Nanobody variants against a Lachnospiraceae phosphotyrosine protein phosphatase

Target phosphatase: MRVVRLIFVDKKGNARSAMACALYKKMYEDSGIEAMARGLVVSFGEPLNQKAEAVMVGKGLDTTGFISQQLSEKDIKPGTLIFTMKESDQKRIIAEYSGANERNTFVLSSFVGEELEIMDPYGGSLQVYGICLEALGSTLKKLPEKLKEIENER

Starting nanobody, numbered sequentially along the chain: QVQLVESGGGLVQAGGSLRLSCAASGYTFSIYQMGWFRQAPGKEREGVAAMNWDDGSPLYADSVKGRFTISRDKGKNTVYLQMDSLKPEDTATYYCAAITVVPGRPAKMHWGQGTQVTVSS

Folding the sequences together gives this model.
Amino acid sequence: MRVVRLIFVDKKGNARSAMACALYKKMYEDSGIEAMARGLVVSFGEPLNQKAEAVMVGKGLDTTGFISQQLSEKDIKPGTLIFTMKESDQKRIIAEYSGANERNTFVLSSFVGEELEIMDPYGGSLQVYGICLEALGSTLKKLPEKLKEIENER
Amino acid sequence: QVQLVESGGGLVQAGGSLRLSCAASGYTFSIYQMGWFRQAPGKEREGVAAMNWDDGSPLYADSVKGRFTISRDKGKNTVYLQMDSLKPEDTATYYCAAITVVPGRPAKMHWGQGTQVTVSS
Repeated sequence: MRVVRLIFVDKKGNARSAMACALYKKMYEDSGIEAMARGLVVSFGEPLNQKAEAVMVGKGLDTTGFISQQLSEKDIKPGTLIFTMKESDQKRIIAEYSGANERNTFVLSSFVGEELEIMDPYGGSLQVYGICLEALGSTLKKLPEKLKEIENER
Repeated sequence: QVQLVESGGGLVQAGGSLRLSCAASGYTFSIYQMGWFRQAPGKEREGVAAMNWDDGSPLYADSVKGRFTISRDKGKNTVYLQMDSLKPEDTATYYCAAITVVPGRPAKMHWGQGTQVTVSS
């Protein structure tokens, strides 16, 4: 399987998913893999969560022009992997999206072999958002090796 | 600064209709999206409907699909929300919201002062 797209997903699409997407783009700009962030419940496109934006700017991540978008079937083309922050979101996507299945939809932390999900920073301080961004960075450092494994599978 | 002025709220019986309007004014920004949020007492603010300003494509919350219709008049910089088949659970303060974009800068959210919609049973 040739991987061409990663979609990072959380509920609103403007915090953990956006942070993961921006981190991936900065860390792996030569990968040839398109990264995007999406939400499960987006009835109004929104800017980045303000605390997420603040910690992203502090790490030199691109925050320009971000507006959250609903995950759609058109996003799920051949060669797409979907990464959720929690298992309930993974199961919801597989149940509700015809292009999603257990072979292309994963909890991000589980995909890289970590035991704990990336905790939702919502309602927390700026420091909690910073810890979340660091955890996402640590998790994403493991991603290229796991992607090579999935591309080598038949 | 973009200023947003809502009108059209009020008291209506369940099953009735209301039409909200929101006019944007101020100095020149590129409006990306305009639409509506609502907030009932003791609840989190939630998105209701949004309209992409360029292509006119709408978004709706699941709870209002089929009952509410968003539309716009680009010439007047005005967005409308036609609310039909109203239910008591639609009772809230409705806020107009707009997103403006400037190249090279984060998108910005702007808020109106809100208009009360009360749906009696």

Every structure and outcome here was computed, and none was measured.

1. The first variant changed the binder's alanine 97 to serine and glycine 104 to serine, both in CDR3. Ala97 had packed against the target's Phe44, while Gly104 only grazed its Thr64. The modelled interface deteriorated sharply, leaving no reliable pose, and the starting sequence remained the working design. A hydroxyl may have suited the aromatic contact poorly, though either swap could have been responsible.

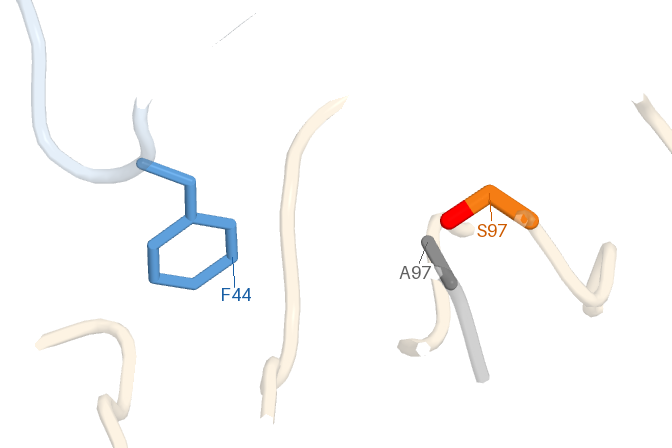
Alanine 97 to serine beside the target's Phe44, with the old side chain gray, the new one orange and the target blue. Here and below, any dashes link polar atoms that lie close in one sampled model; the text counts only contacts that most of the models share.

2. In CDR1, tyrosine 32 to leucine was paired with glycine 35 to glutamate. Tyr32 had rested on the target's Ile67, and Gly35 had brushed its Phe44. This variant ranked far worse and could not be placed with confidence. Plausible causes were the loss of tyrosine's broad ring or the arrival of a charge beside Phe44.

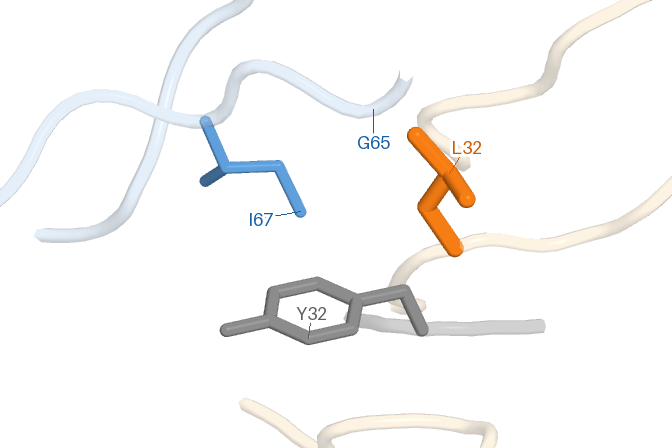
Tyrosine 32 to leucine, with the target's Gly65 and Ile67.

3. Next came glycine 35 to phenylalanine and, in CDR3, alanine 107 to asparagine. The glycine had lain at the edge of the target's Phe44, and the alanine against its Ile67. A large deterioration followed, with no dependable model of the complex. The added ring may have lacked room, or the amide may have matched a nonpolar neighbor poorly.

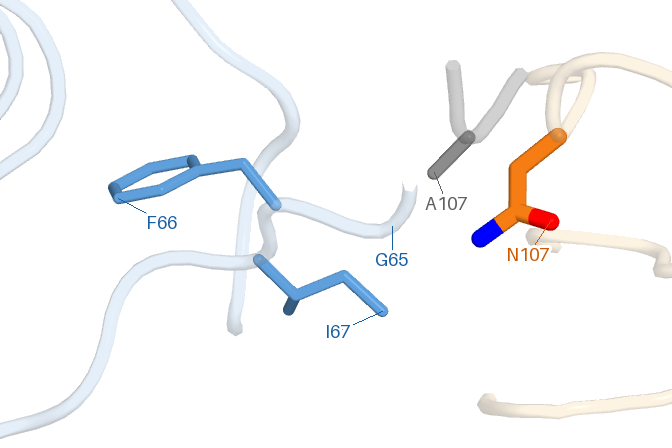
Alanine 107 to asparagine, overlaid on the earlier pose, with the target's Gly65, Phe66 and Ile67.

4. This variant combined glycine 104 to proline with proline 106 to phenylalanine. Gly104 had skimmed the target's Thr64, and Pro106 had packed on Glu53 in a target helix. It ranked much worse, and its placement was uncertain. Glycine permits unusual backbone angles and proline restricts them, so the swaps may have reshaped CDR3.

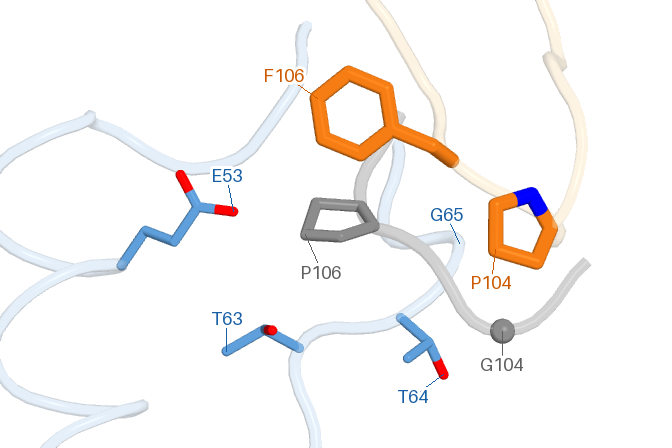
Glycine 104 to proline and proline 106 to phenylalanine, overlaid on the earlier pose, with the target's Glu53, Thr63, Thr64 and Gly65.

5. Alanine 50 to tyrosine in CDR2 accompanied arginine 105 to histidine in CDR3. Ala50 had packed on the target's Phe44, and Arg105 had made a backbone-to-backbone hydrogen bond with its Gly65. The modelled interface deteriorated severely, and no convincing pose emerged. Histidine offers the same backbone groups as arginine, which made crowding by tyrosine the likelier, though unproven, cause.

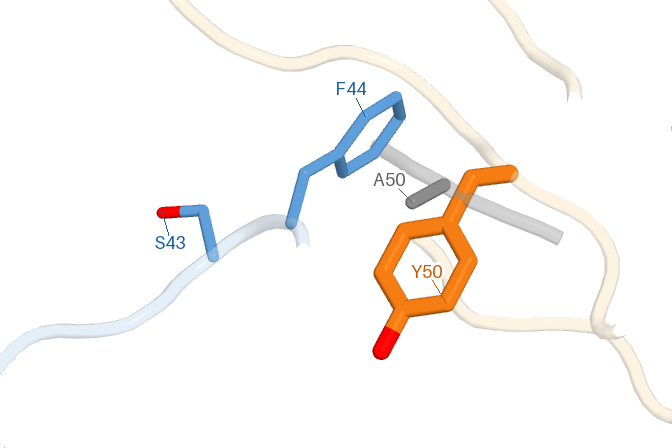
Alanine 50 to tyrosine, with the target's Ser43 and Phe44.

6. A single CDR3 swap changed isoleucine 99 to leucine. Ile99 had packed against the target's Phe44, Glu46 and Ile67. The variant ranked better and became the working design. Leu99 lay on the target's Pro47 and Ile67, and the binder's Met109 gained contact with Glu46. Meanwhile, the binder's Arg105 lost its backbone bond and its Ala107 no longer packed on Ile67. Moving the side chain's branch outward apparently gave a fit that outweighed these losses.

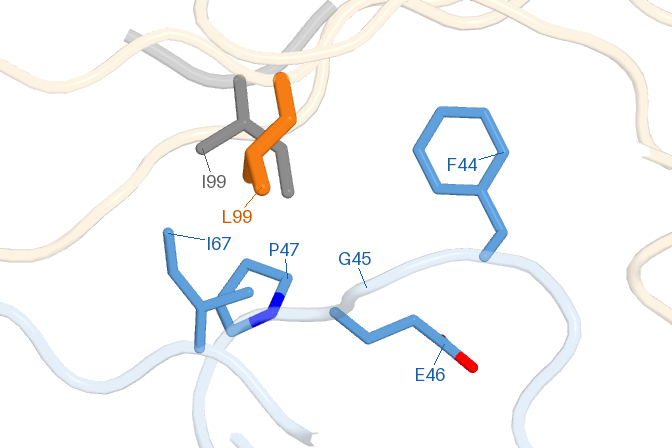
Isoleucine 99 to leucine, with the target's Phe44, Gly45, Glu46, Pro47 and Ile67.

7. Methionine 34 to alanine in CDR1 was tested with glycine 104 to aspartate. Met34 had made only glancing contact with the target's Phe44, and Gly104 by now had no consistent partner. The result ranked far worse, without a trustworthy pose. Direct contacts explained little. Position 34 usually points into a nanobody's core, so weakened internal packing was one possibility, and a distorted CDR3 another.

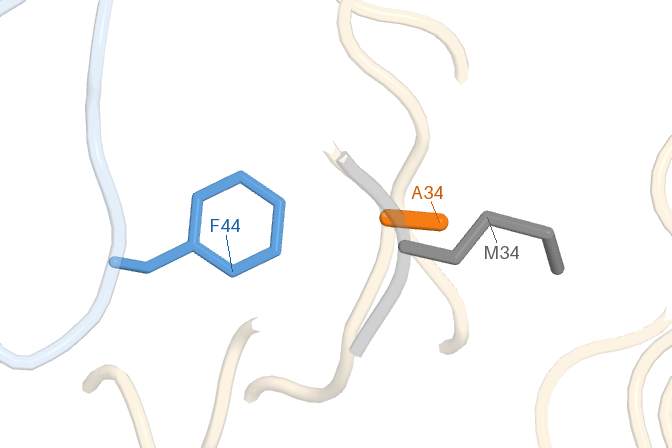
Methionine 34 to alanine, with the target's Phe44.

8. The next swaps were phenylalanine 29 to serine in CDR1 and asparagine 52 to arginine in CDR2. Neither old residue had touched the target consistently. The modelled interface improved, and both swaps entered the working design. The new residues made no lasting target contact either, so contacts did not explain the gain.

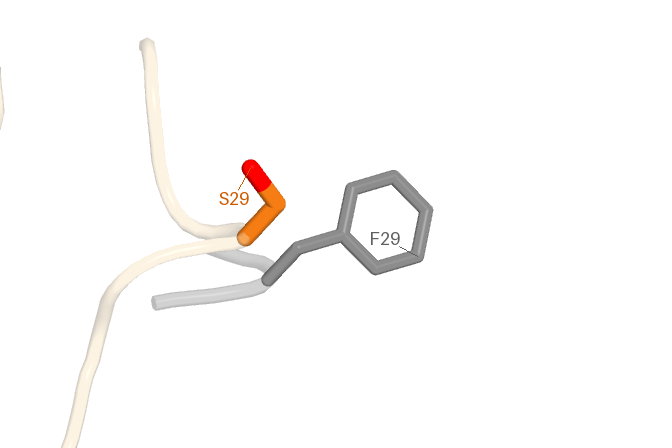
Phenylalanine 29 to serine, with no target residue near enough to draw.

9. Leucine 99 to arginine replaced the side chain that had lain on the target's Pro47 and Ile67. The ranking fell steeply, and no reliable pose remained. This lone swap suggested that the nonpolar patch accommodated a long, charged side chain poorly.

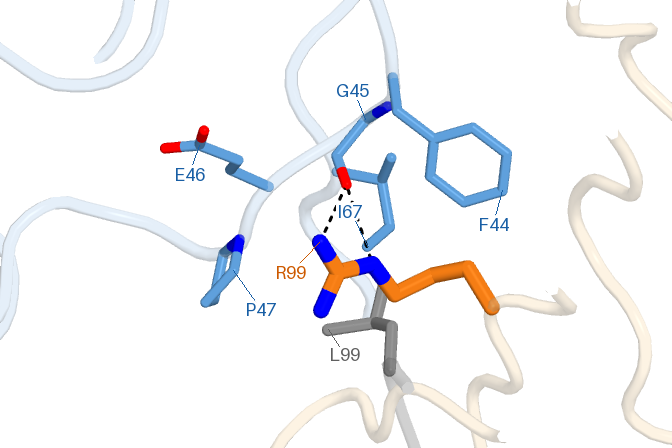
Leucine 99 to arginine, with the target's Phe44, Gly45, Glu46, Pro47 and Ile67.

10. Leucine 59 to asparagine in CDR2 was joined by alanine 107 to proline. Leu59 had packed on the target's Ser43, while Ala107 now only brushed its Pro47 and Phe66. This variant ranked better and took over as the working design. Asn59 kept the Ser43 packing and hydrogen-bonded to the target backbone at Val42 and Ser43. Pro107 settled against the target's Gly65 and Ile67. An amide suits exposed backbone, and proline can stiffen a loop while adding nonpolar surface, so either or both may have helped.

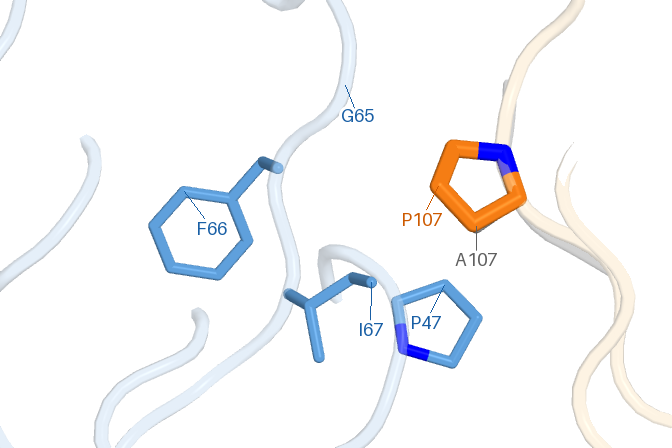
Alanine 107 to proline, with the target's Pro47, Gly65, Phe66 and Ile67.

11. Asparagine 59 to tyrosine altered the residue that had bonded to the backbone of the target's Val42 and Ser43. The modelled interface deteriorated, and the working design kept asparagine. Tyr59 merely grazed Ser43 and made none of those bonds, suggesting that a short amide reached this backbone better than a hydroxyl on a long, rigid ring.

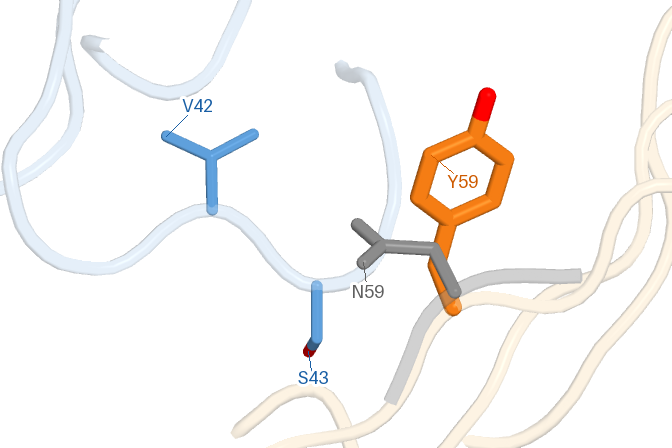
Asparagine 59 to tyrosine, with the target's Val42 and Ser43.

12. CDR3 then received alanine 97 to glycine and methionine 109 to alanine. Both old residues had packed on the target's Phe44, and Met109 also on its Pro47. The variant ranked far worse and found no dependable pose. Each swap removed nonpolar surface, and together they probably left Phe44 poorly enclosed.

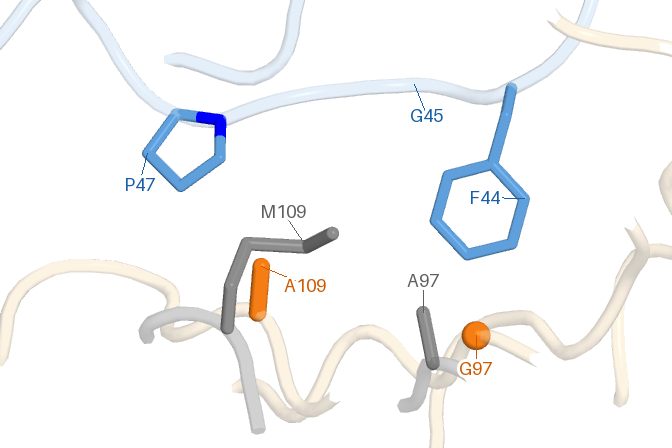
Alanine 97 to glycine and methionine 109 to alanine, with the target's Phe44, Gly45 and Pro47.

13. Proline 107 to lysine was tried alone. The proline had sat against the target's Gly65 and Ile67. The modelled interface deteriorated greatly. Yet Lys107 kept those contacts and added the target's Phe66, and the binder's Val48 gained a backbone hydrogen bond to the target's Ser43. The contacts therefore did not account for the decline; a flexible, charged residue may have fitted this nonpolar site less well than a compact ring.

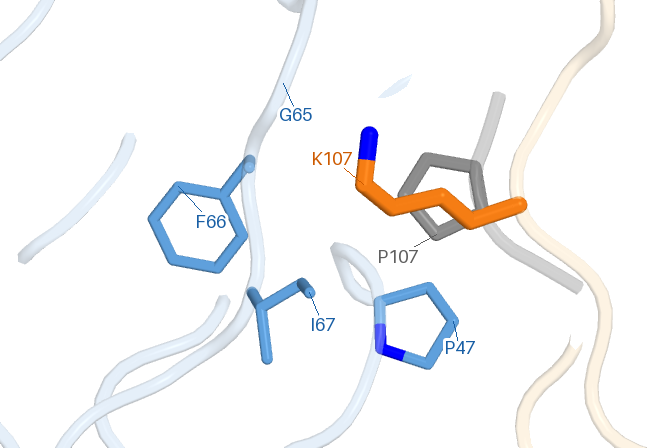
Proline 107 to lysine, with the target's Pro47, Gly65, Phe66 and Ile67.

14. Alanine 50 to leucine came with proline 106 to phenylalanine. Ala50 had packed on the target's Phe44, whereas Pro106 by now scarcely reached its Glu53. The pair ranked much worse, with no credible placement. As in variant 5, a larger residue at 50 may have crowded Phe44, but Phe106 had also appeared in variant 4 and could not be excluded.

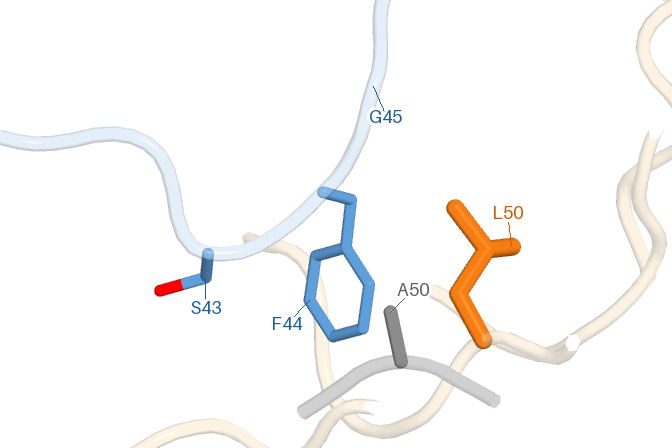
Alanine 50 to leucine, with the target's Ser43, Phe44 and Gly45.

15. Glycine 35 to valine was combined with proline 107 to isoleucine. Gly35 had lightly touched the target's Phe44, and Pro107 had packed on its Gly65 and Ile67. The deterioration was large and the pose unresolved. Every replacement of Gly35 had now fared badly, hinting at little room there, although each had come with another swap.

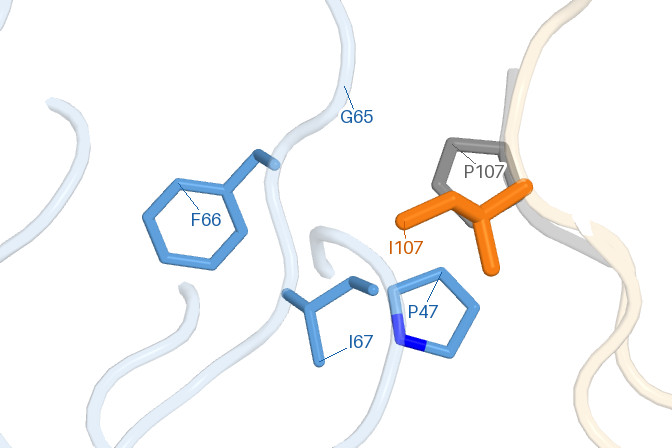
Proline 107 to isoleucine, overlaid on the earlier pose, with the target's Pro47, Gly65, Phe66 and Ile67.

16. Methionine 109 to arginine changed a side chain that had packed on the target's Phe44 and Pro47. The variant ranked far worse and yielded no reliable complex. Although the target's acidic Glu46 lay nearby, the site seemed to need methionine's nonpolar packing more than a positive charge.

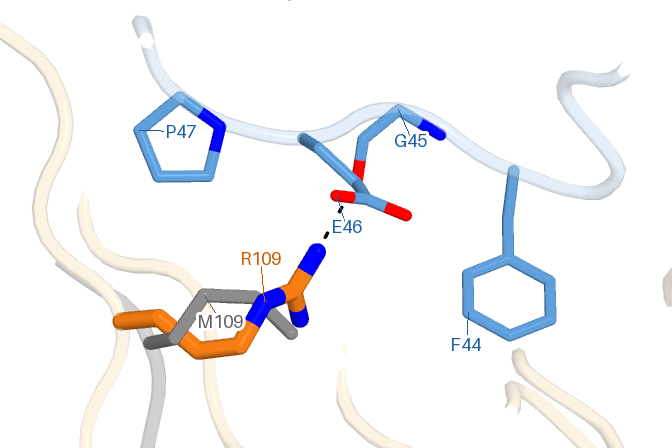
Methionine 109 to arginine, with the target's Phe44, Gly45, Glu46 and Pro47.

17. Leucine 99 to valine was paired with proline 106 to asparagine. Leu99 had packed on the target's Pro47 and Ile67, and Pro106 had grazed its Glu53. The ranking was essentially unchanged, so the working design stayed. Val99 packed on the target's Phe44 instead, while Asn106 hydrogen-bonded to its Glu53 and Thr63 and to the backbone of Thr63 and Gly65. The binder's Pro107 gained contact with the target's Pro47, and its Met109 with Glu46. The new contacts may simply have offset the packing lost with leucine.

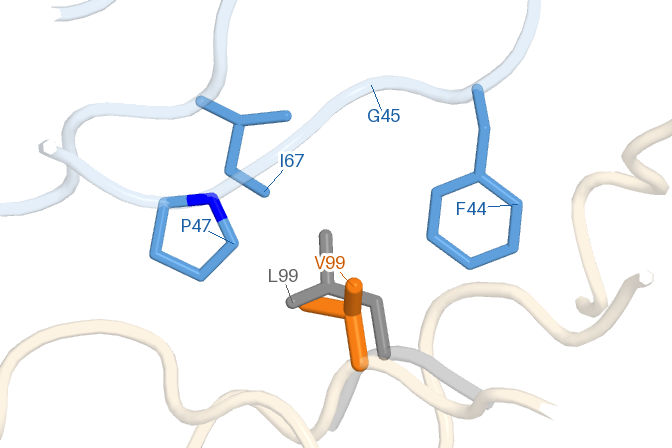
Leucine 99 to valine, with the target's Phe44, Gly45, Pro47 and Ile67.

The best design was variant 10, which carried Ser29, Arg52, Asn59, Leu99 and Pro107. It ranked far better than the start and had a confidently predicted interface.

Final nanobody: QVQLVESGGGLVQAGGSLRLSCAASGYTSSIYQMGWFRQAPGKEREGVAAMRWDDGSPNYADSVKGRFTISRDKGKNTVYLQMDSLKPEDTATYYCAALTVVPGRPPKMHWGQGTQVTVSS

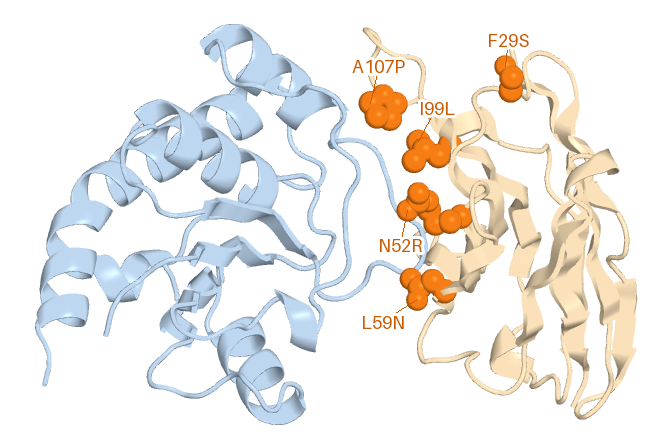
The final complex, with the target pale blue, the binder pale orange and the changed side chains as orange spheres.

The predictions favored a close nonpolar fit around the target's Phe44, supplied by the binder's Gln33, Phe37, Ala50, Ala97 and Met109. They also favored keeping Gly35, Ala50 and Ala97 as they were, though that evidence came from paired swaps. The neighboring target patch of Pro47, Gly65 and Ile67 was covered by the binder's Tyr32, Leu99, Pro107 and Met109, with an uncharged aliphatic residue preferred at 99 and a compact one at 107.

Polar groups suited the target's exposed loop backbone: the binder's Asn59 bonded to it at Val42 and Ser43, and Gln33 at Gly45. In the binder's framework, the Gly47 backbone bonded to the target's Ser43, and Glu44 packed on the target's Tyr122. The models argued against long, positively charged side chains at binder positions 99, 107 and 109, against tyrosine at 59, and, more tentatively, against adding bulk or removing packing around the target's Phe44.